# Designing a nanobody against a CheX-like protein

The target was the chemotaxis phosphatase CheX-like protein from Pseudonocardiaceae.

Target sequence: MTEALPVPKQVRDVLSDLFNKDVTVNIADVPSADDVSAVAVYTRDPGMTLHGVIGFDLQLAANAAAAMGLVPPGGAEACVEDGELSGLLTDILKEVCNILTVLFTRDGGPHVKFNALYTPAAAITGDIRPHLAALGNRLDLKVDIAGGYKGGMLSVVATP

Starting nanobody, numbered sequentially along the chain: QVQLQESGGGLVQPGGSLRLSCAASGSGVNFTPDGWYRQAPGKQREQVATIRVFVGTNYADSVKGRFTISRDNAKNTVYLQMNSLKPEDTAVYYCNARSFSISKPSTRSWGQGTQVTVSS

Here is the predicted structure of the unmutated complex.
């Protein structure tokens, strides 16, 4: 039994299928905490134990949501200029995060579920923020989405 | 493998109603039945209605106010109530489930479809 995170190609393929667009990913450095604008929290049973988090910079959060919801790229650009997601793009990003639960799911592993999305950056609570900075079991990617959308940074971090 | 079974189609007069059902069965995959699509002869398959966890329901403009999508999670079944049917609603109706996995390619699973014919 391994709790290994997916390899970059597997993340790329999930995102490409989710958006129905070509996606490229590249391994990147751990982002600065100031660059993370949205965090999805994932829990496992029993007791809703924290299992992992997925962090997005604002550009990826907006563009991934827009691509998923078939909102034109200009709608994502407006959110980036405003410094926060619209209500519509926030709800669509929750749909994305719900599907991204598969990044933590393994045969024989615990049942993991999407718990909550925290955005904008000021809403990311102090009990979640250390998990974004945790070293060890993490995957940090530069993600690019075709079709006129912009890319951004994705961090997948699992708890030991 | 996920298997999808559509039912409830048939021949109906204009102004009539039908209720389509899509039952999903199978094992070993993450999937979420999320919508109904249709394909008329010589046309591309088009989205008719979707039902999502966070954004809710969405309908093609041509069916708004006439069609209602719903879901029974206990039965893993999605329904489409079609009222005030018109000849232009004539098509094969398909439901779909998307299955996402890190170890296998994601797929849209489609059933065989159910024919809806609206004519005098």
């Amino acid at each position: 039994m391994t709790e290994a995170l997916p390899v970059p190609k597997q993340v790329r393929d999930v995102l490409s299928d989710l958006f129905n667009k070509d996606v490229t990913v590249n391994i990147a450095d751990v982002p600065s905490a100031d660059d993370v604008s949205a965090v999805a929290v994932y829990t496992r049973d029993p007791g809703m134990t924290l299992h992992g988090v997925i962090g997005f910079d604002l550009q990826l959060a907006a563009n991934a949501a827009a691509a998923m919801g078939l909102v034109p790229p200009g709608g994502a650009e407006a959110c980036v200029e405003d410094g926060e997601l619209s209500g519509l793009l926030t709800d669509i990003l929750k749909e994305v995060c719900n599907i991204l639960t598969v990044l933590f799911t393994r045969d024989g592993g615990p049942h993991v579920k999407f718990n909550a999305l925290y955005t904008p950056a000021a809403a990311i609570t102090g009990d979640i923020r250390p998990h974004l900075a945790a070293l060890g079991n993490r995957l940090d990617l530069k993600v690019d989405i075709a079709g006129g959308y912009k890319g951004g940074m994705l961090s997948v971090v699992a708890t030991p | 493998q996920v298997q999808l079974q559509e039912s409830g189609g048939g021949l109906v007069q204009p102004g009539g109603s039908l209720r389509l059902s899509c039952a999903a069965s199978g094992s070993g995959v993450n999937f979420t039945p999320d919508g109904w699509y249709r394909q008329a002869p010589g046309k591309q398959r088009e989205q008719v209605a979707t039902i999502r966890v966070f954004v809710g329901t969405n309908y093609a403009d041509s069916v708004k106010g006439r069609f209602t999508i719903s879901r029974d999670n206990a039965k893993n079944t999605v329904y489409l109530q079609m009222n005030s049917l018109k000849p232009e609603d004539t098509a094969v109706y398909y439901c779909n489930a998307r299955s996402f996995s890190i170890s296998k390619p994601s797929t849209r699973s489609w059933g065989q479809g159910t024919q809806v014919t609206v004519s005098s």

Every structure and binding effect described here was predicted by computer, and none was measured.

## CDR3 and CDR2

The first candidate, carrying p.Ile102Lys/p.Ser103Lys/p.Ser106Leu, was predicted to fall far below the starting design in binding. It had no reliable pose. Binder Ile102 had packed against target Pro6, Gln10, Val102 and Leu103, Ser106 had hydrogen-bonded to target Asp17, and Ser103 had made no lasting contact. Lysine may have suited that largely nonpolar patch poorly, but no single mutation could be blamed.

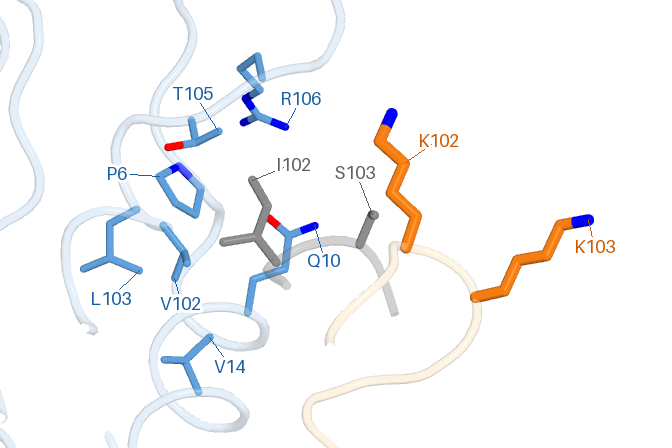
Mutations p.Ile102Lys/p.Ser103Lys laid onto the earlier pose near target Pro6, Gln10 and Val102, with old side chains gray, new ones orange and target residues blue. In every panel, a dashed line is a polar contact in that particular model; the discussion ignores those that don't recur across predictions.

Swapping in p.Arg52Tyr left predicted binding about the same. Both side chains only grazed target Glu95, so the charge apparently mattered little in this pose. The starting sequence remained the working design.

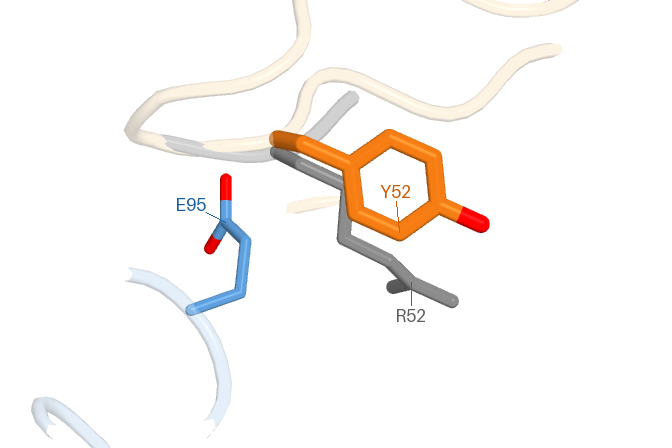
Mutation p.Arg52Tyr beside target Glu95.

With p.Phe54Gly installed, the nanobody was a superior binder in the prediction, and it became the working design. Phe54 had packed against target Lys94, Glu95, Asn98 and Phe114, its backbone bonding to Glu95, whereas glycine merely brushed target Leu88 and Ile92. The pose shifted, costing binder Val53 a hydrogen bond and Val55 its packing, but two salt bridges formed: binder Arg71 to target Glu95, and binder Arg98 to target Asp17. Removing the ring probably allowed a better overall seating.

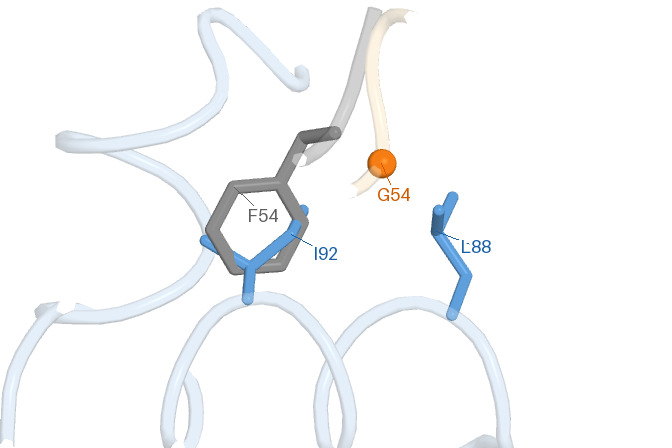
Mutation p.Phe54Gly near target Leu88 and Ile92, with the old binder laid onto the new pose.

## CDR1 and the helical face

The candidate carrying p.Asn30Ser/p.Phe100Ile/p.Ile102Leu badly underperformed the working design in predicted binding. No dependable pose emerged. Binder Asn30 had contacted target Asn98 and Thr101, while Phe100 had rested on target Asp17, Leu18 and Ile99, a surface the smaller isoleucine might have covered poorly.

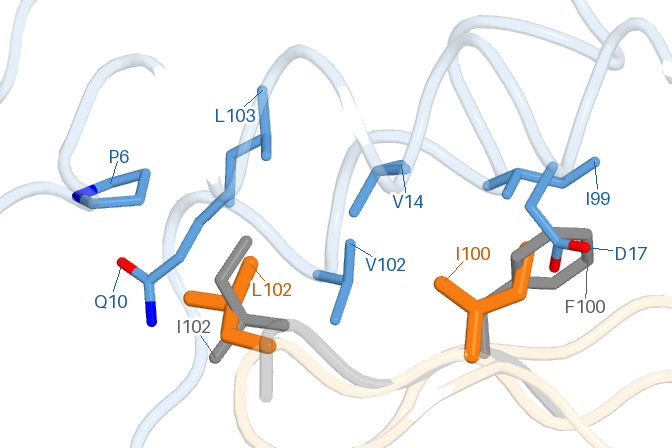
Mutations p.Phe100Ile/p.Ile102Leu near target Gln10, Asp17 and Ile99.

Introducing p.Ile102Leu alone gave a roughly equal predicted binder and was not retained. Leucine kept isoleucine's contacts with target Pro6, Gln10 and Leu103 and added Val102, while binder Val53 lost target Glu95. This tolerance pointed to position 30 or 100 as the source of the preceding loss.

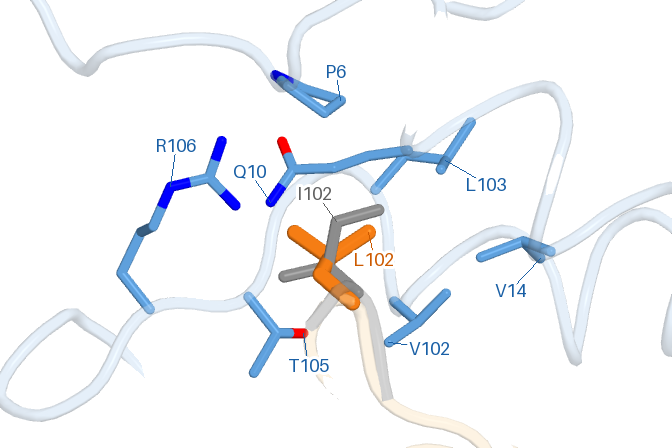
Mutation p.Ile102Leu among target Pro6, Gln10, Val102 and Leu103.

With p.Gly28Pro/p.Asn30Asp/p.Phe100Met in place, computed binding was far poorer. The complex could not be placed with confidence. Binder Gly28 had hardly met the target, but proline restricts a loop's shape, aspartate put a charge where Asn30 had met target Asn98 and Thr101, and methionine removed the ring at 100. Any of these could have contributed.

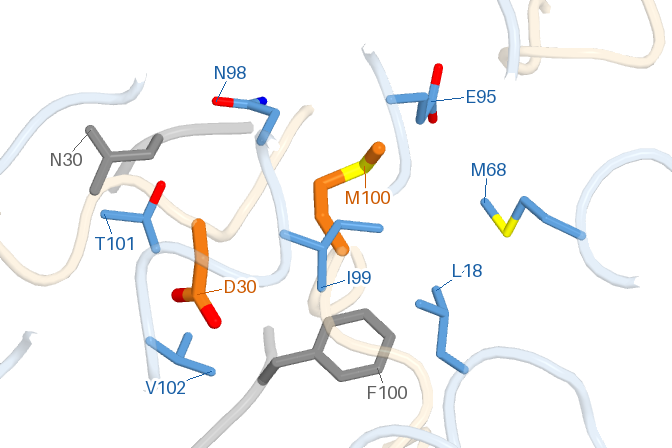
Mutations p.Asn30Asp/p.Phe100Met laid onto the earlier pose near target Leu18, Asn98 and Ile99.

A candidate bearing p.Asn30Asp/p.Arg98Tyr/p.Ile102Leu was expected to trail the working design by a wide margin. Its pose was also uncertain. Since leucine was tolerated, suspicion fell on the charge at binder position 30 and on tyrosine, which could not reproduce Arg98's salt bridge to target Asp17.

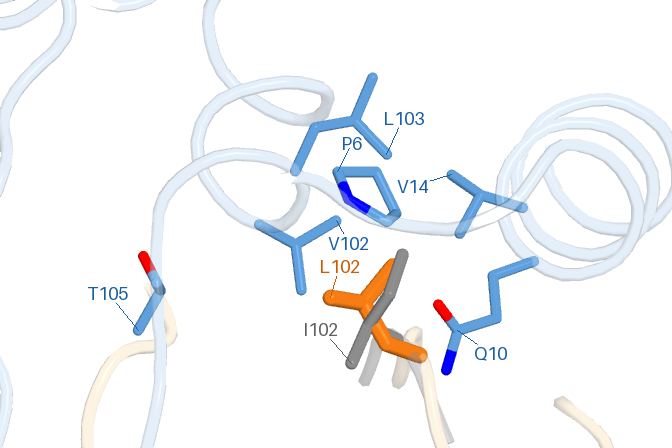
Mutation p.Ile102Leu near target Pro6, Gln10 and Leu103.

## CDR1, CDR2 and the target's loops

Swapping in p.Phe31Tyr/p.Val53Glu/p.Gly54Lys made a much weaker predicted binder. No credible pose was found. Binder Phe31 and Gly54 had made only glancing contacts, but Val53 had packed against target Asp91, Ile92 and Glu95. Glutamate might have been repelled by those two acids, and lysine restored bulk where its removal had helped.

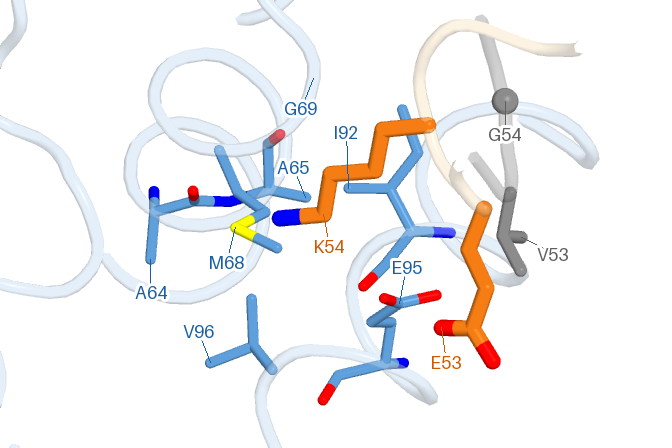
Mutations p.Val53Glu/p.Gly54Lys laid onto the earlier pose near target Met68, Ile92 and Glu95.

With p.Asn30Val/p.Gly56Ile/p.Ser106Ala installed, predicted binding was stronger, and all three were carried forward. Binder Val30 gave up asparagine's backbone bond to target Asn98 and packed against Thr101 and Val102, a plausible home for a small hydrophobic group. Ile56 newly brushed target Gly69, and Ala106 lost serine's side-chain bond to target Asp17 but kept the backbone one.

The pose shifted again. Binder Ser27 bonded to target Asp107, Thr32 met target Ile99, and Arg52 bonded to the backbone of target Gly69, while Arg98 lost its salt bridge. The gain could not be assigned to any one mutation.

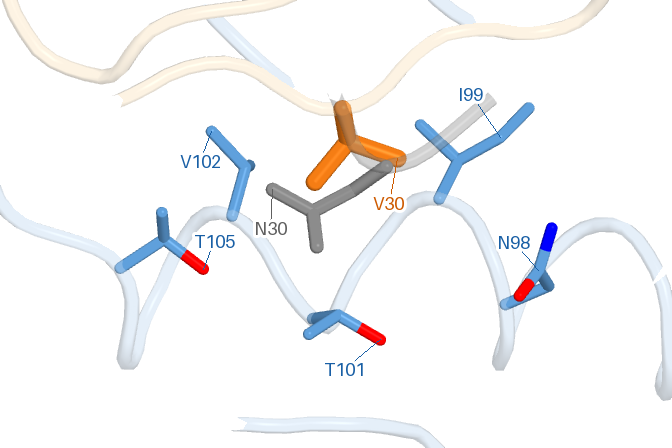
Mutation p.Asn30Val near target Thr101 and Val102, with the old binder laid onto the new pose.

The candidate carrying p.Gly28Thr/p.Arg52Ser/p.Ile56Val underperformed the working design in modelled binding. Binder Thr28 packed against target Arg106 and Asp107, which glycine had only skimmed, but Ser27 lost its hydrogen bond. The shorter Ser52 and Val56 no longer held target Gly69 or Leu70, suggesting that reach mattered in this pose.

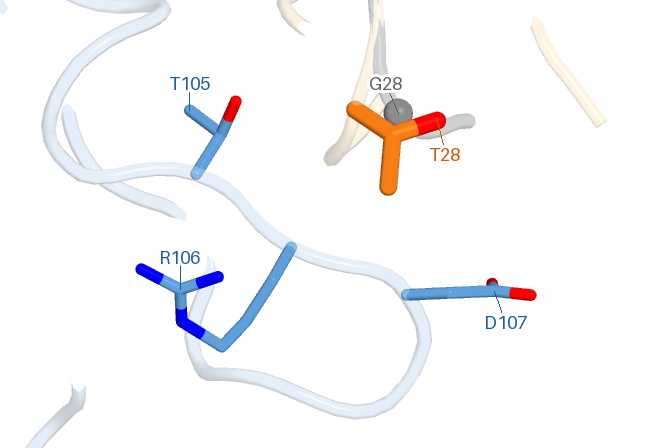
Mutation p.Gly28Thr beside target Thr105, Arg106 and Asp107.

## CDR3 and the surface around target Asp17

Substituting p.Phe100Ile alone left the nanobody a far weaker binder in the prediction. Isoleucine kept target Ile99 and gained Val102, but lost Asp17 and Leu18; binder Thr32 and Arg52 also lost contacts. Hydrophobicity alone seemed insufficient, probably because spanning both target helices required a broad ring.

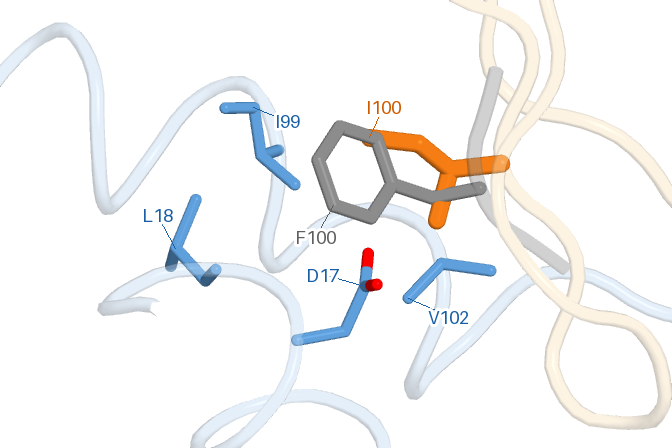
Mutation p.Phe100Ile among target Asp17, Leu18, Ile99 and Val102.

With p.Val53Ala/p.Ile102Leu/p.Pro105Arg installed, the candidate was a superior predicted binder and became the working design. Where binder Pro105 had scarcely reached target Asp17, arginine formed salt bridges with both Asp13 and Asp17. Ala53 kept target Met68 and Ile92 but lost Gly69, and Leu102 added a backbone bond to target Gln10. Charge pairing was an attractive explanation, although the arginine was never tested alone.

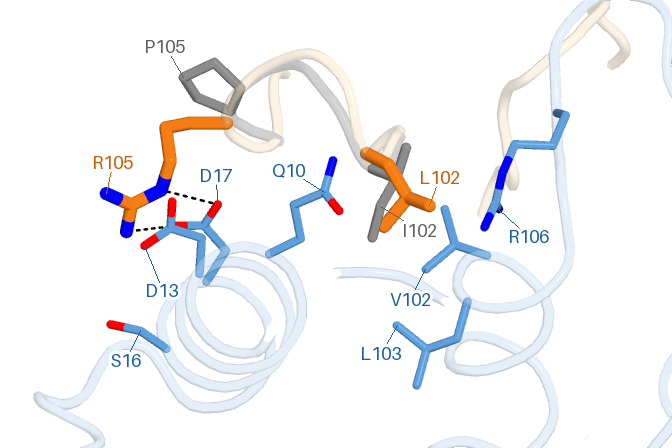
Mutations p.Ile102Leu/p.Pro105Arg near target Gln10, Asp13 and Asp17.

A candidate with p.Phe100Leu/p.Arg105Gln/p.Ala106Val was predicted to lag far behind the working design. Binder Leu100 retained only target Val102, neutral Gln105 lost both salt bridges, and Val106 lost the backbone bond to target Asp17. All three thus loosened their hold on the same target helix, a likely reason for the large drop.

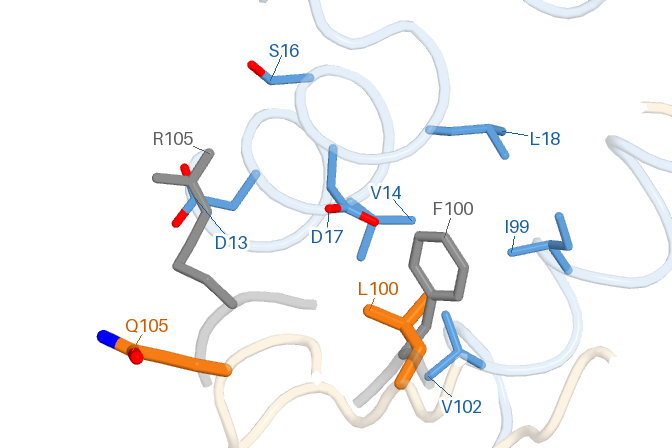
Mutations p.Phe100Leu/p.Arg105Gln near target Asp13, Asp17 and Val102.

Swapping in p.Thr32Ile/p.Arg52Ile/p.Phe100Trp gave a weaker computed binder. Binder Ile32 met target Ile99 as threonine had, and Trp100 kept Leu18, Ile99 and Val102 while trading Asp17 for Val14. Ile52 packed against target Met68 but lost arginine's hydrogen bond to that backbone and its contacts with Gly69 and Leu70. The decline was milder than in candidates with a nonaromatic residue at 100, though tryptophan's own effect was not isolated.

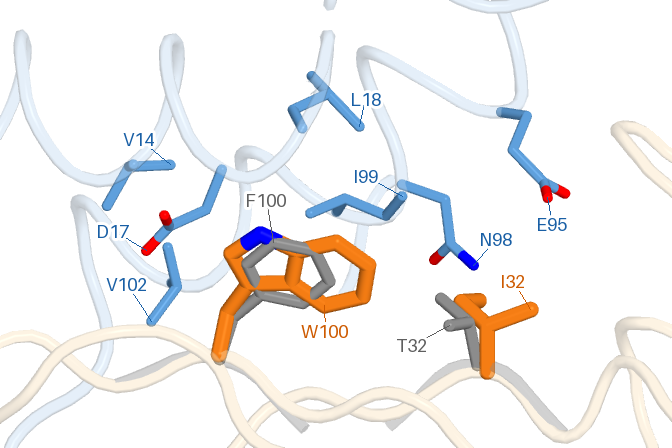
Mutations p.Thr32Ile/p.Phe100Trp near target Val14, Leu18 and Ile99.

With p.Arg108Asp in place, the nanobody was an inferior binder by prediction. Neither side chain steadily touched the target, so contacts did not explain the result. Longer-range repulsion from the target's acidic residues was one possibility.

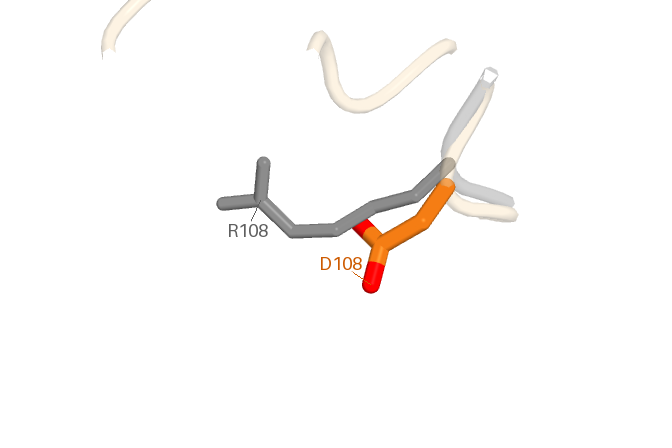
Mutation p.Arg108Asp, with no target residue close enough to be drawn.

The candidate carrying p.Arg52Asp/p.Arg98Val/p.Leu102Val fell far short of the working design in predicted binding. It had no trustworthy pose. The mutations removed binder arginines that had bonded to the backbones of target Met68 and Asp17, and shortened the side chain lying against target Pro6 and Gln10. Their separate effects remained unknown.

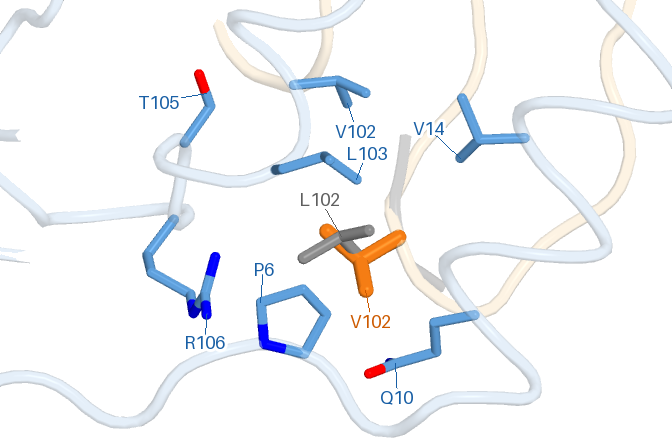
Mutation p.Leu102Val laid onto the earlier pose near target Pro6, Gln10 and Leu103.

## The whole interface

The best design combined p.Asn30Val/p.Val53Ala/p.Phe54Gly/p.Gly56Ile/p.Ile102Leu/p.Pro105Arg/p.Ser106Ala. It was predicted to bind far better than the starting nanobody, with a confidently modelled interface.

Final sequence: QVQLQESGGGLVQPGGSLRLSCAASGSGVVFTPDGWYRQAPGKQREQVATIRAGVITNYADSVKGRFTISRDNAKNTVYLQMNSLKPEDTAVYYCNARSFSLSKRATRSWGQGTQVTVSS

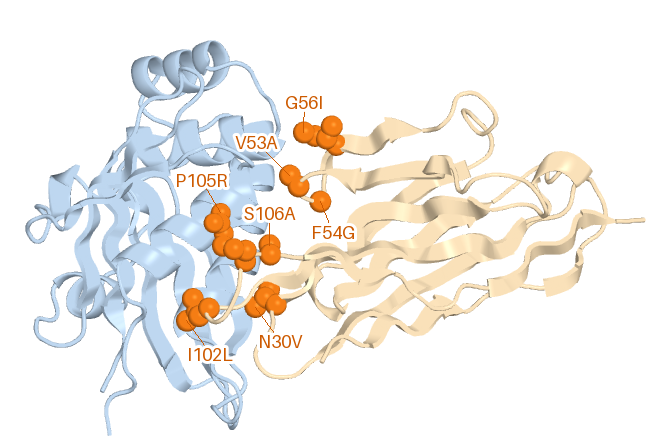
The final complex, with the target pale blue, the binder pale orange and side chains that differ from the start as orange spheres.

The predictions favored a hydrophobic center, with binder Phe100 spanning target Leu18 and Ile99, Val30 against target Ile99, Thr101 and Val102, and leucine or isoleucine at 102 against target Pro6 and Gln10. In CDR2 they favored glycine at 54 and a small nonpolar residue at 53, beside target Met68 and Ile92.

Around that center, the favored design relied on binder arginines: Arg105 paired with target Asp13 and Asp17, Arg71 paired with target Glu95, and Arg52 and Arg98 bonded to the target's backbone. Binder Ser27 and the backbone of Ala106 added hydrogen bonds to target Asp107 and Asp17, respectively.

The clearest predicted liabilities were trading the ring at binder position 100 for an aliphatic chain and reversing the charge at 108. Acidic residues at 30, 52 and 53 also appeared unfavorable, but that evidence came only from combined mutations.